The target is a Brix domain-containing protein from unclassified Candidatus Micrarchaeota.

Target sequence, possibly one domain of the protein: MALFVTTSRKPSQLTRRVARFLGRVLGKYENRGKHGLAEVASRADAAGYSRLLLVYERKGNPAELSFYEDNWLEPLVLIRGLKEGGEKKKGKGYSVQGPAWARKLFGEGEGENVLIVEKDRLWFEFNGRKIGPELKIKVVEHGTRIE

Starting antibody Fv, numbered sequentially along each chain: VH: DVQLQESGPSLVKPSQTLSLTCSVTGDSVTSGRWSWIRKFPGNRLEYMGYVNSNGKTNYNPSLKSRISITRDTSKNQYYLDLNSVTTEDTATYYCANLRNGYWGQGTLVTVSA VL: DIVLTQSPATLSVTPGNSVSLSCRASQSVMNFLHWYQQKSHESPRLLIKAASSLESGIPSRFSGSGSGTDFTLSINSVETEDFGMYFCQQGLGVPFTFGGGTKLEIK

Predicted complex (target, then binder):
Amino acid sequence: MALFVTTSRKPSQLTRRVARFLGRVLGKYENRGKHGLAEVASRADAAGYSRLLLVYERKGNPAELSFYEDNWLEPLVLIRGLKEGGEKKKGKGYSVQGPAWARKLFGEGEGENVLIVEKDRLWFEFNGRKIGPELKIKVVEHGTRIE
Amino acid sequence: DVQLQESGPSLVKPSQTLSLTCSVTGDSVTSGRWSWIRKFPGNRLEYMGYVNSNGKTNYNPSLKSRISITRDTSKNQYYLDLNSVTTEDTATYYCANLRNGYWGQGTLVTVSA
Amino acid sequence: DIVLTQSPATLSVTPGNSVSLSCRASQSVMNFLHWYQQKSHESPRLLIKAASSLESGIPSRFSGSGSGTDFTLSINSVETEDFGMYFCQQGLGVPFTFGGGTKLEIK
Repeated sequence: MALFVTTSRKPSQLTRRVARFLGRVLGKYENRGKHGLAEVASRADAAGYSRLLLVYERKGNPAELSFYEDNWLEPLVLIRGLKEGGEKKKGKGYSVQGPAWARKLFGEGEGENVLIVEKDRLWFEFNGRKIGPELKIKVVEHGTRIE
Repeated sequence: DVQLQESGPSLVKPSQTLSLTCSVTGDSVTSGRWSWIRKFPGNRLEYMGYVNSNGKTNYNPSLKSRISITRDTSKNQYYLDLNSVTTEDTATYYCANLRNGYWGQGTLVTVSA
Repeated sequence: DIVLTQSPATLSVTPGNSVSLSCRASQSVMNFLHWYQQKSHESPRLLIKAASSLESGIPSRFSGSGSGTDFTLSINSVETEDFGMYFCQQGLGVPFTFGGGTKLEIK
């Protein structure tokens, strides 16, 4: 399954960079612009995507990964830290290695990129090498969402 | 221009299966979400379910697995099957793409002995 | 299920006057609130998408506002072709639901 990735409205450059990377690996990225969530969901559906991934921020820093498909999906994934870096070359498609909640949210699939999810962090690999950013995360059931 | 057209019987007996077809022209049933909506006497609208671009379905829980929505991409059609109908299923049935605001003309189905 | 309550049930208006129709949701639907018009013997016609986006081909006298739980459809200077039923619909969460409708009729 592929994800339609975007951000809060008026995102910082850092938040936009993270969302673009996620979109390139996990499916598709589009700028949020002035759109409310309903317009974003409509655009995703028209492009053939059933699930949204939204990168929200606090004070200019990525702070939340939220998933939407016919309602907000659980759990809420908070971003507690970010380490940029990693190699730029990626493969095609992705698979997920991690707990059941991560495979459910990000989708079970096949591909050359591997999303690796641990208790308190996630990152991506291609050919055994880390690509893109690493996110320090906290998973919350029934948490309060930014939007 | 996108057009949706419902077809099927106008009279169904209680306990039988109500089966309707939506024929779509001007767009592909493999793109977007294709729904069935019904309007009861007294102007109450009820969302019944959809089939989406990935073939995934979603059904209103009020229909308690009596409902099935399927599609035939080669004919560009999608279908409603509603099992074990009663007189309370008498309604005007619409096929619709709610996101884009496309609706069929509606077909009245009466459930009566 | 998210309940949408429309008020008033019937609204009588003289053509040329302006009206506002209310839709209240039992919980937040964010901006996933859509407005339809349905005239006798016709299919519903989408007027407003996403609370405030006017659909192509809909006259500019129609406008929508609100977010969360309280929404308003406004018709500025009602015309005779505007009489009929108006429904709100939420698309945030399944099952999608509709309001009970407001009948707009000539005074």

All structures and outcomes described here are model predictions, not experimental results.

Q: Trial 1 makes two replacements in the starting design, light A50->H in CDR-L2 and light G93->N in CDR-L3. How does predicted binding respond?

A: Predicted binding is weaker, so the starting design remains the working design. Light A50 rests against target E39, whereas the histidine meets target A38. Light N93 gains packing against target N71, which the glycine only grazes. Nearby, light M30 loses its packing with target W72, and light N31 with target G36 and A38. The bulkier histidine may disturb the seating of CDR-L1, though the effects of the two replacements cannot be separated.

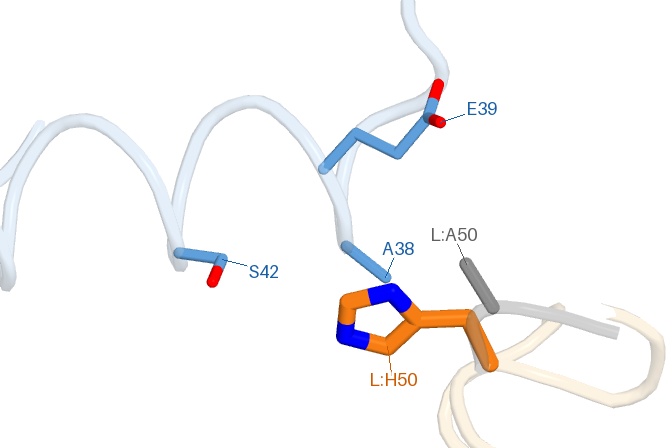
Light A50->H beside target A38, E39 and S42, with the old side chain gray, the new one orange and target residues blue. Dashes in these pictures mark polar contacts in a single prediction; the discussion ignores those that don't recur across predictions.

Q: Trial 2 pairs light F32->L in CDR-L1 with light L92->Y in CDR-L3. What follows from removing one aromatic ring and adding another?

A: The modelled interaction gets much weaker, and neither replacement is kept. In the working design, light F32 lies against target L37, A38, A41 and Y68, a largely hydrophobic patch where a helix meets a strand. Light L92 also leans on target Y68 and hydrogen-bonds to it through its backbone. The variant cannot be placed reliably, so its contacts are unknown. Leucine may cover the patch less well than a broad ring does.

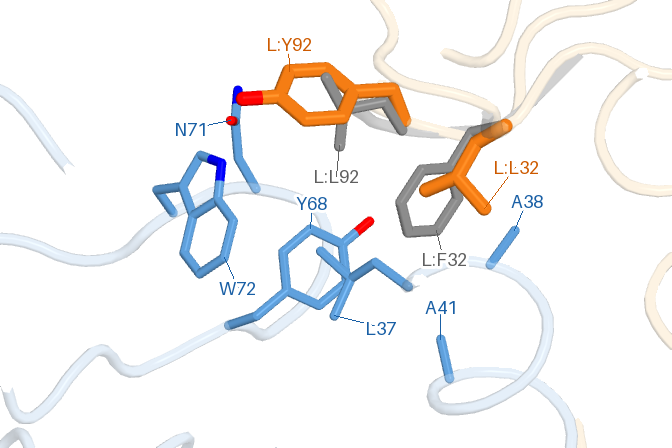
Light F32->L and light L92->Y, overlaid on the earlier pose, with target L37, A38, A41, Y68 and W72.

Q: In trial 3, heavy G32->H in CDR-H1 accompanies light A50->K. How does this pair fare?

A: It comes out far behind in the prediction and is dropped. Heavy G32 only brushes target D45, while light A50 sits against target E39. A lysine beside that glutamate might seem attractive, but no dependable bound arrangement emerges to support a salt bridge. Both replacements put large side chains in place of very small ones, so crowding at either site is plausible.

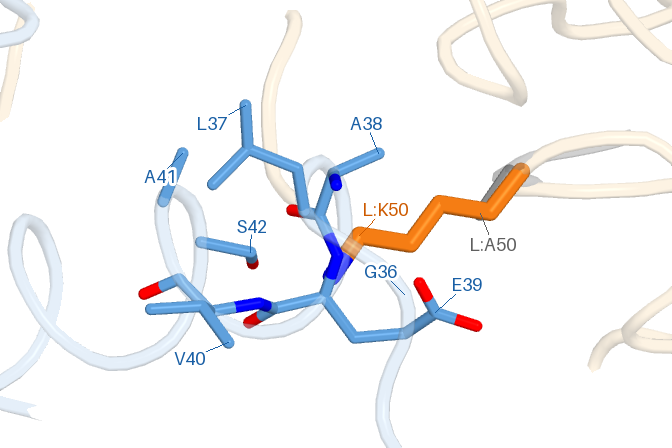
Light A50->K, superimposed on the earlier pose, alongside target G36 through S42.

Q: Trial 4 combines heavy K56->F in CDR-H2 with light F32->Y. What is the expected effect?

A: Predicted binding is greatly reduced, and the working design stands. Heavy K56 forms a salt bridge with target E69, which phenylalanine cannot do. Tyrosine keeps the ring at light 32 but brings a hydroxyl toward the hydrophobic patch, where it may lack room or a partner. With the variant's position on the target uncertain, either change could be responsible.

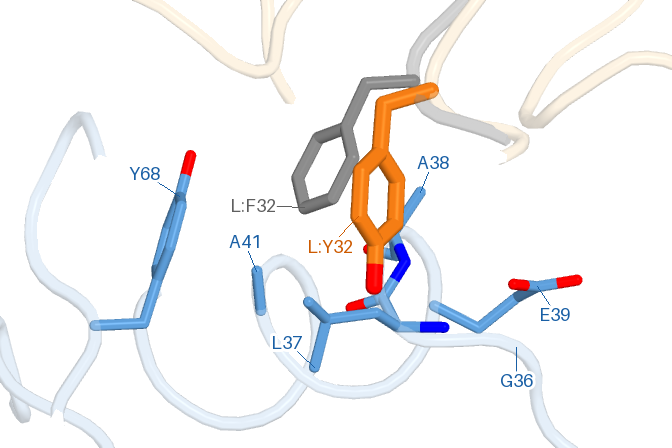
Light F32->Y, laid over the earlier pose, near target L37, A38, A41 and Y68.

Q: Trial 5 introduces heavy Y50->V in CDR-H2 and heavy R99->L in CDR-H3. Which way does the modelled interaction move?

A: It gets much weaker, and both original residues stay. Heavy Y50 lies against target D70 and hydrogen-bonds to it. Heavy R99 runs along target S42 and D45, forming a salt bridge with the aspartate. The variant has no trustworthy pose, but neither new side chain can make these polar bonds. The likely lesson is that this acidic surface needs hydrogen-bond donors and positive charge.

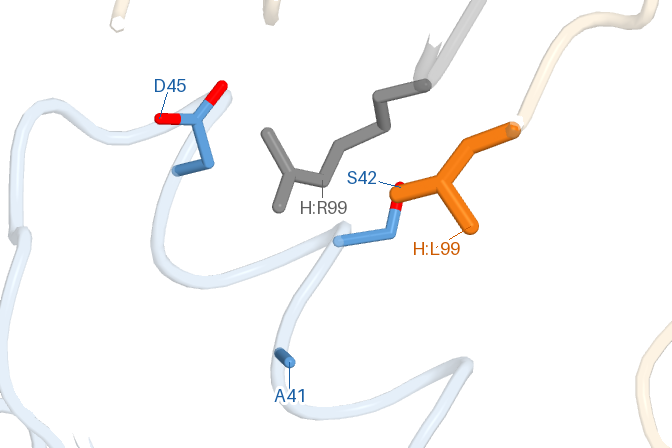
Heavy R99->L with target A41, S42 and D45.

Q: Trial 6 makes heavy K56->R and light F32->I, keeping one position positive and the other hydrophobic. What happens?

A: Predicted binding is far weaker, so the pair is set aside. Arginine could in principle preserve the salt bridge to target E69, although the variant is too uncertainly placed to tell. Isoleucine is branched and lacks the flat face that light F32 offers the target helix and Y68. Suspicion falls on that change of shape, but this trial does not isolate it.

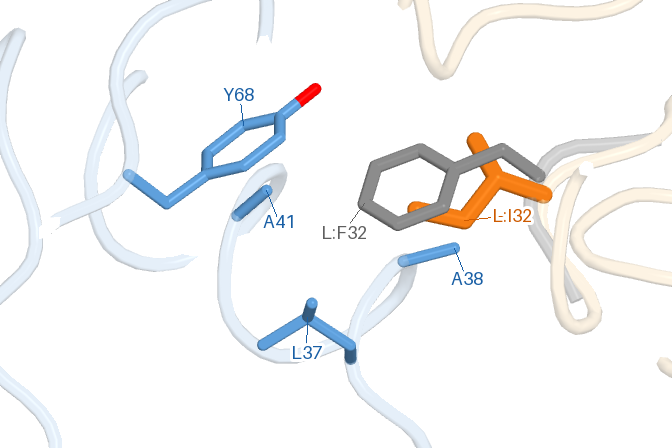
Light F32->I, overlaid on the earlier pose, among target L37, A38, A41 and Y68.

Q: Trial 7 makes light F32->Q alone. How does it compare with the working design?

A: It falls far behind in the prediction, and the phenylalanine stays. This single replacement is enough to leave the antibody without a reliable modelled position. A flexible, polar amide is presumably a poor match for target L37, A38, A41 and Y68. Together with the leucine, tyrosine and isoleucine variants, it suggests that the patch favors both the shape and the nonpolar character of phenylalanine.

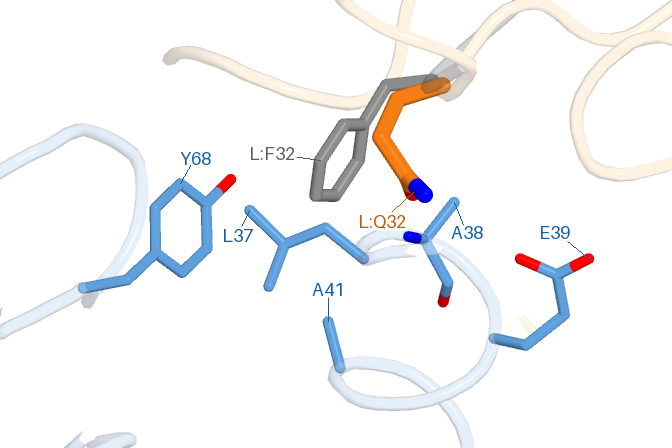
Light F32->Q, set onto the earlier pose, facing target L37, A38, A41 and Y68.

Q: Trial 8 changes CDR-L2 with light A50->L and light S53->N. What does the prediction show?

A: The modelled interaction gets markedly weaker, and neither replacement carries forward. Both original residues lie by target E39, the alanine in direct contact and the serine only just within reach. No clear pose is available for the variant. Like histidine and lysine, leucine may be too large for light 50, though each has come with a second replacement.

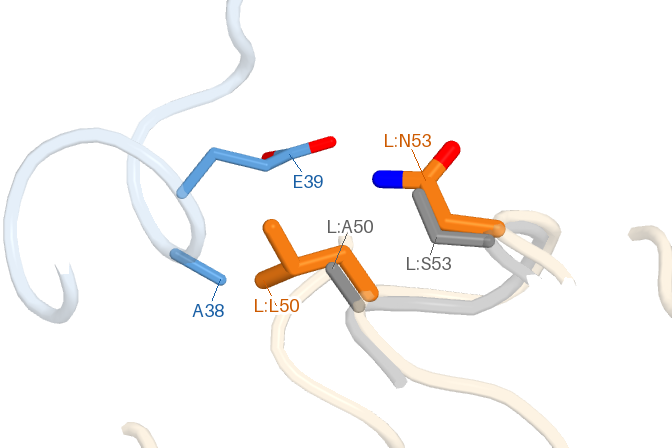
Light A50->L and light S53->N, superimposed on the earlier pose, beside target A38 and E39.

Q: Trial 9 makes light V94->T in CDR-L3, exchanging a methyl group for a hydroxyl. What is the result?

A: Predicted binding is improved, and light T94 enters the working design. The valine rests on target D70 and shares a backbone-to-backbone hydrogen bond with it. Threonine gives up that packing but keeps the bond, and adds hydrogen bonds to target N71 from its backbone and side chain. Light F96 also settles against target D70. A small polar residue appears to suit this polar target loop better than valine does.

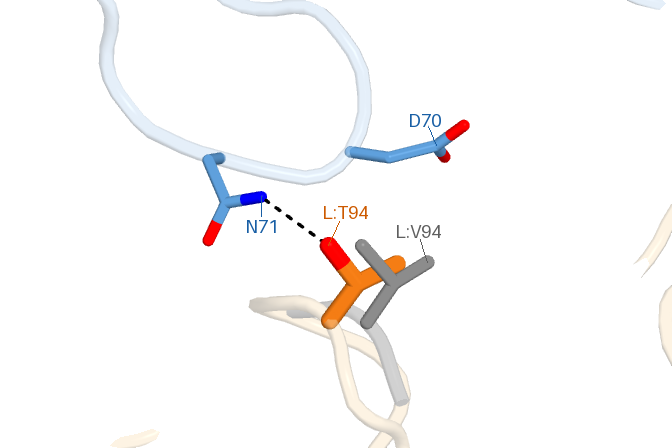
Light V94->T next to target D70 and N71.

Q: Trial 10 applies light N31->V, in CDR-L1, to the new working design. How does it fare?

A: Predicted binding is sharply reduced, and the asparagine is retained. Light N31 lies against target G36 and A38 at the start of the helix, hydrogen-bonding to the backbone of target A38 and to target E39. Backbone NH groups in a helix's first turn lack partners within the helix, and a valine side chain cannot accept their hydrogen bonds. That probably explains the loss, although the variant's own contacts are unresolved.

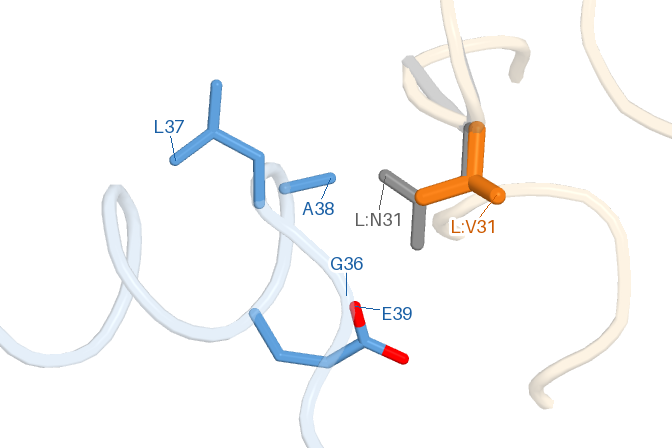
Light N31->V, laid over the earlier pose, with target G36 through E39.

Q: Trial 11 puts light A50->L together with light G91->S in CDR-L3. Where does this combination land?

A: It comes out far behind in the prediction, leaving the working design as it is. Light A50 now only skims target A38 and E39, and the backbone of light G91 hydrogen-bonds to target Y68. The variant finds no convincing placement. Serine might distort the loop, but the result also fits a size limit at light 50, since sparse contact need not mean spare room.

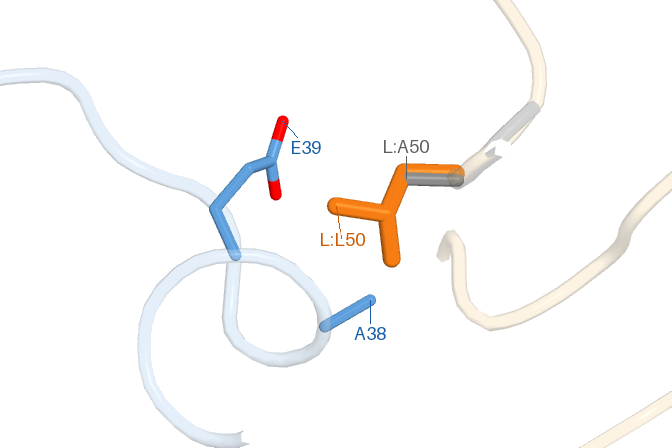
Light A50->L, overlaid on the earlier pose, near target A38 and E39.

Q: Trial 12 makes heavy N52->H in CDR-H2 and light F96->I in CDR-L3. What becomes of predicted binding?

A: It is much weaker, and both replacements are discarded. Heavy N52 makes only glancing contact with target S50, while light F96 lies against target D70. Histidine could crowd the interface, or losing the ring could remove support where the heavy and light chains meet. Without a reliable structure for the variant, the contacts do not explain so large a drop.

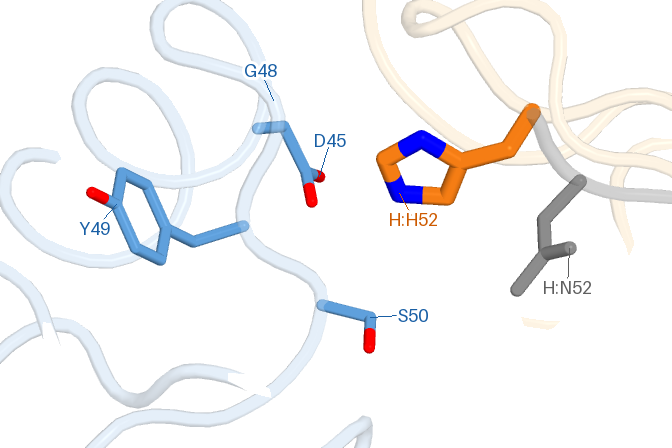
Heavy N52->H with target D45, G48, Y49 and S50.

Q: Trial 13 combines light M30->L in CDR-L1 with light L92->F. How do these hydrophobic exchanges play out?

A: The modelled interaction gets stronger, and both join the working design. Light F92 keeps the leucine's packing and backbone hydrogen bond with target Y68 and also reaches target W72. Light L30 holds the methionine's contacts with target L37 and E147, but not W72. Heavy R33 in CDR-H1 gains packing against target D45.

Some contacts disappear: light G91's hydrogen bond to target Y68, light T94's side-chain bond to target N71, and light F96's packing with target D70. A ring touching both target aromatics may outweigh these losses, though neither replacement can take sole credit.

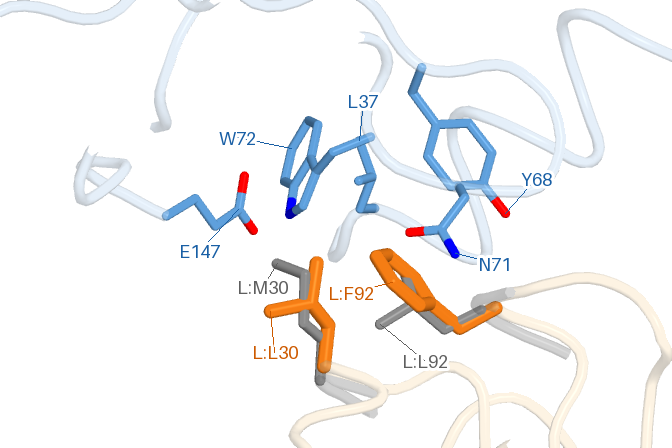
Light L92->F and light M30->L among target L37, Y68, N71, W72 and E147.

Q: Trial 14 introduces opposite charges with light N31->D and light G93->K. What is the outcome?

A: Predicted binding is stronger, and both are carried forward. Light D31 keeps the packing with target G36 and A38 and the hydrogen bond to the A38 backbone, but loses the asparagine's bonds to target E39 and the L37 backbone. Light K93 lies against target N71, which glycine hardly reaches. Elsewhere, heavy R99 loses contact with target A41, and light L30 with target L37.

Aspartate, like asparagine and unlike valine, can cap the start of a helix, where negative charge is often favorable. Lysine may benefit from the nearby acidic target E69 and D70. Both ideas are inferences, since the contacts alone do not explain the gain.

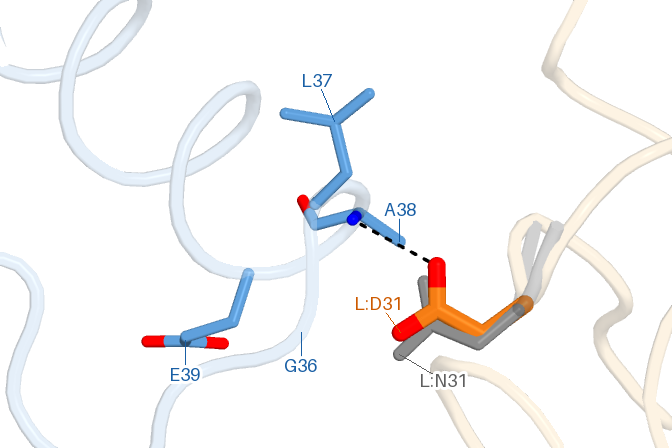
Light N31->D beside target G36, L37, A38 and E39.

Q: Trial 15 pairs heavy N54->S in CDR-H2 with light F92->I. How does the variant compare?

A: Predicted binding is greatly reduced, so the working design is unchanged. Light I92 still touches target Y68 and keeps its backbone bond there, but lacks the ring's contact with target W72 and a backbone-to-backbone bond with target N71. Heavy N54 grazes target G48 and S50, whereas serine makes no consistent contact. Heavy R33 loses a backbone hydrogen bond to target D45, while light L30 regains target L37. Read alongside trial 13, this suggests that the ring at light 92 matters, though neither trial isolates it.

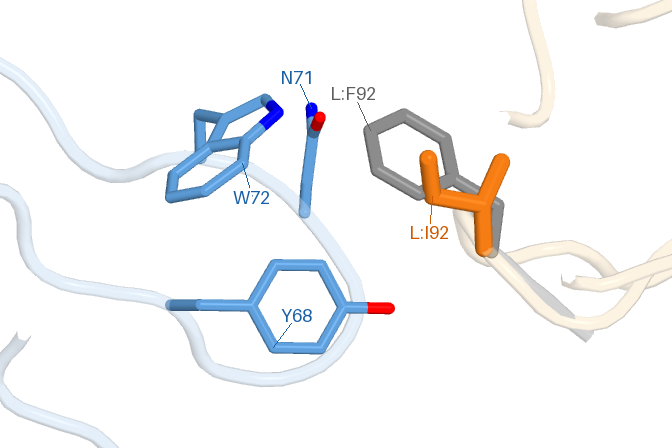
Light F92->I with target Y68, N71 and W72.

Q: Trial 16 removes side chains with heavy S53->G in CDR-H2 and light T94->G. What effect does that have?

A: Predicted binding is essentially unchanged, and the working design is kept. Heavy S53 has only faint contact with target G48 and Y49 to lose. Light G94 gives up the packing that threonine makes with target D70 in this design, but preserves the backbone-to-backbone bond. New contacts may compensate: heavy N58 hydrogen-bonds to target D70, light F96 rests against it, and light G91's backbone bonds to target Y68. Here, the threonine side chain appears dispensable.

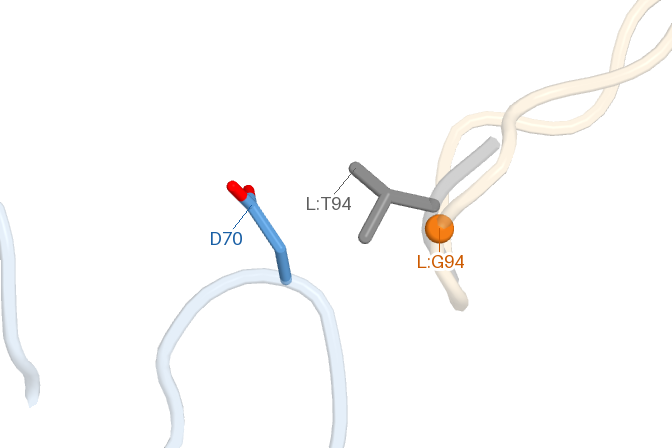
Light T94->G beside target D70.

The best design overall is that of trial 14, which comes out far ahead of the start in the prediction and has a confidently modelled interface. It carries M30->L, N31->D, L92->F, G93->K and V94->T, all in the light chain.

Final design: VH: DVQLQESGPSLVKPSQTLSLTCSVTGDSVTSGRWSWIRKFPGNRLEYMGYVNSNGKTNYNPSLKSRISITRDTSKNQYYLDLNSVTTEDTATYYCANLRNGYWGQGTLVTVSA VL: DIVLTQSPATLSVTPGNSVSLSCRASQSVLDFLHWYQQKSHESPRLLIKAASSLESGIPSRFSGSGSGTDFTLSINSVETEDFGMYFCQQGFKTPFTFGGGTKLEIK

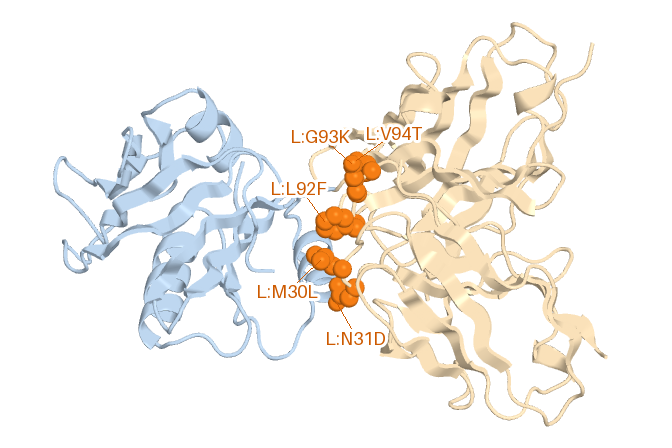
The whole final complex, with the target pale blue, the binder pale orange and side chains that differ from the start as orange spheres.

Against this target, the predictions favor aromatic packing flanked by polar contacts. Phenylalanine at light 32 covers target L37, A38, A41 and Y68, and phenylalanine at light 92 spans target Y68 and W72. A hydrophobic residue suits light 30, whose leucine touches target W72 in the final model. Light 31 favors a short hydrogen-bond acceptor for the backbone of target A38. Along the target's D70 and N71 loop, lysine fits light 93, while light 94 supplies a backbone bond, with threonine preferred to valine and glycine apparently tolerated.

The favored designs also retain heavy-chain partners for the target's acids: heavy R33 for D45 and D70, heavy R99 for D45, heavy K56 for E69, and heavy Y50 as a hydrogen-bond donor to D70. None of these is tested alone. The predictions argue against replacing light F32 or putting valine at light 31. On the less direct evidence of paired replacements, they also disfavor enlarging light A50, removing the ring at light 92 or light 96, and exchanging the heavy chain's polar contacts for hydrophobic side chains.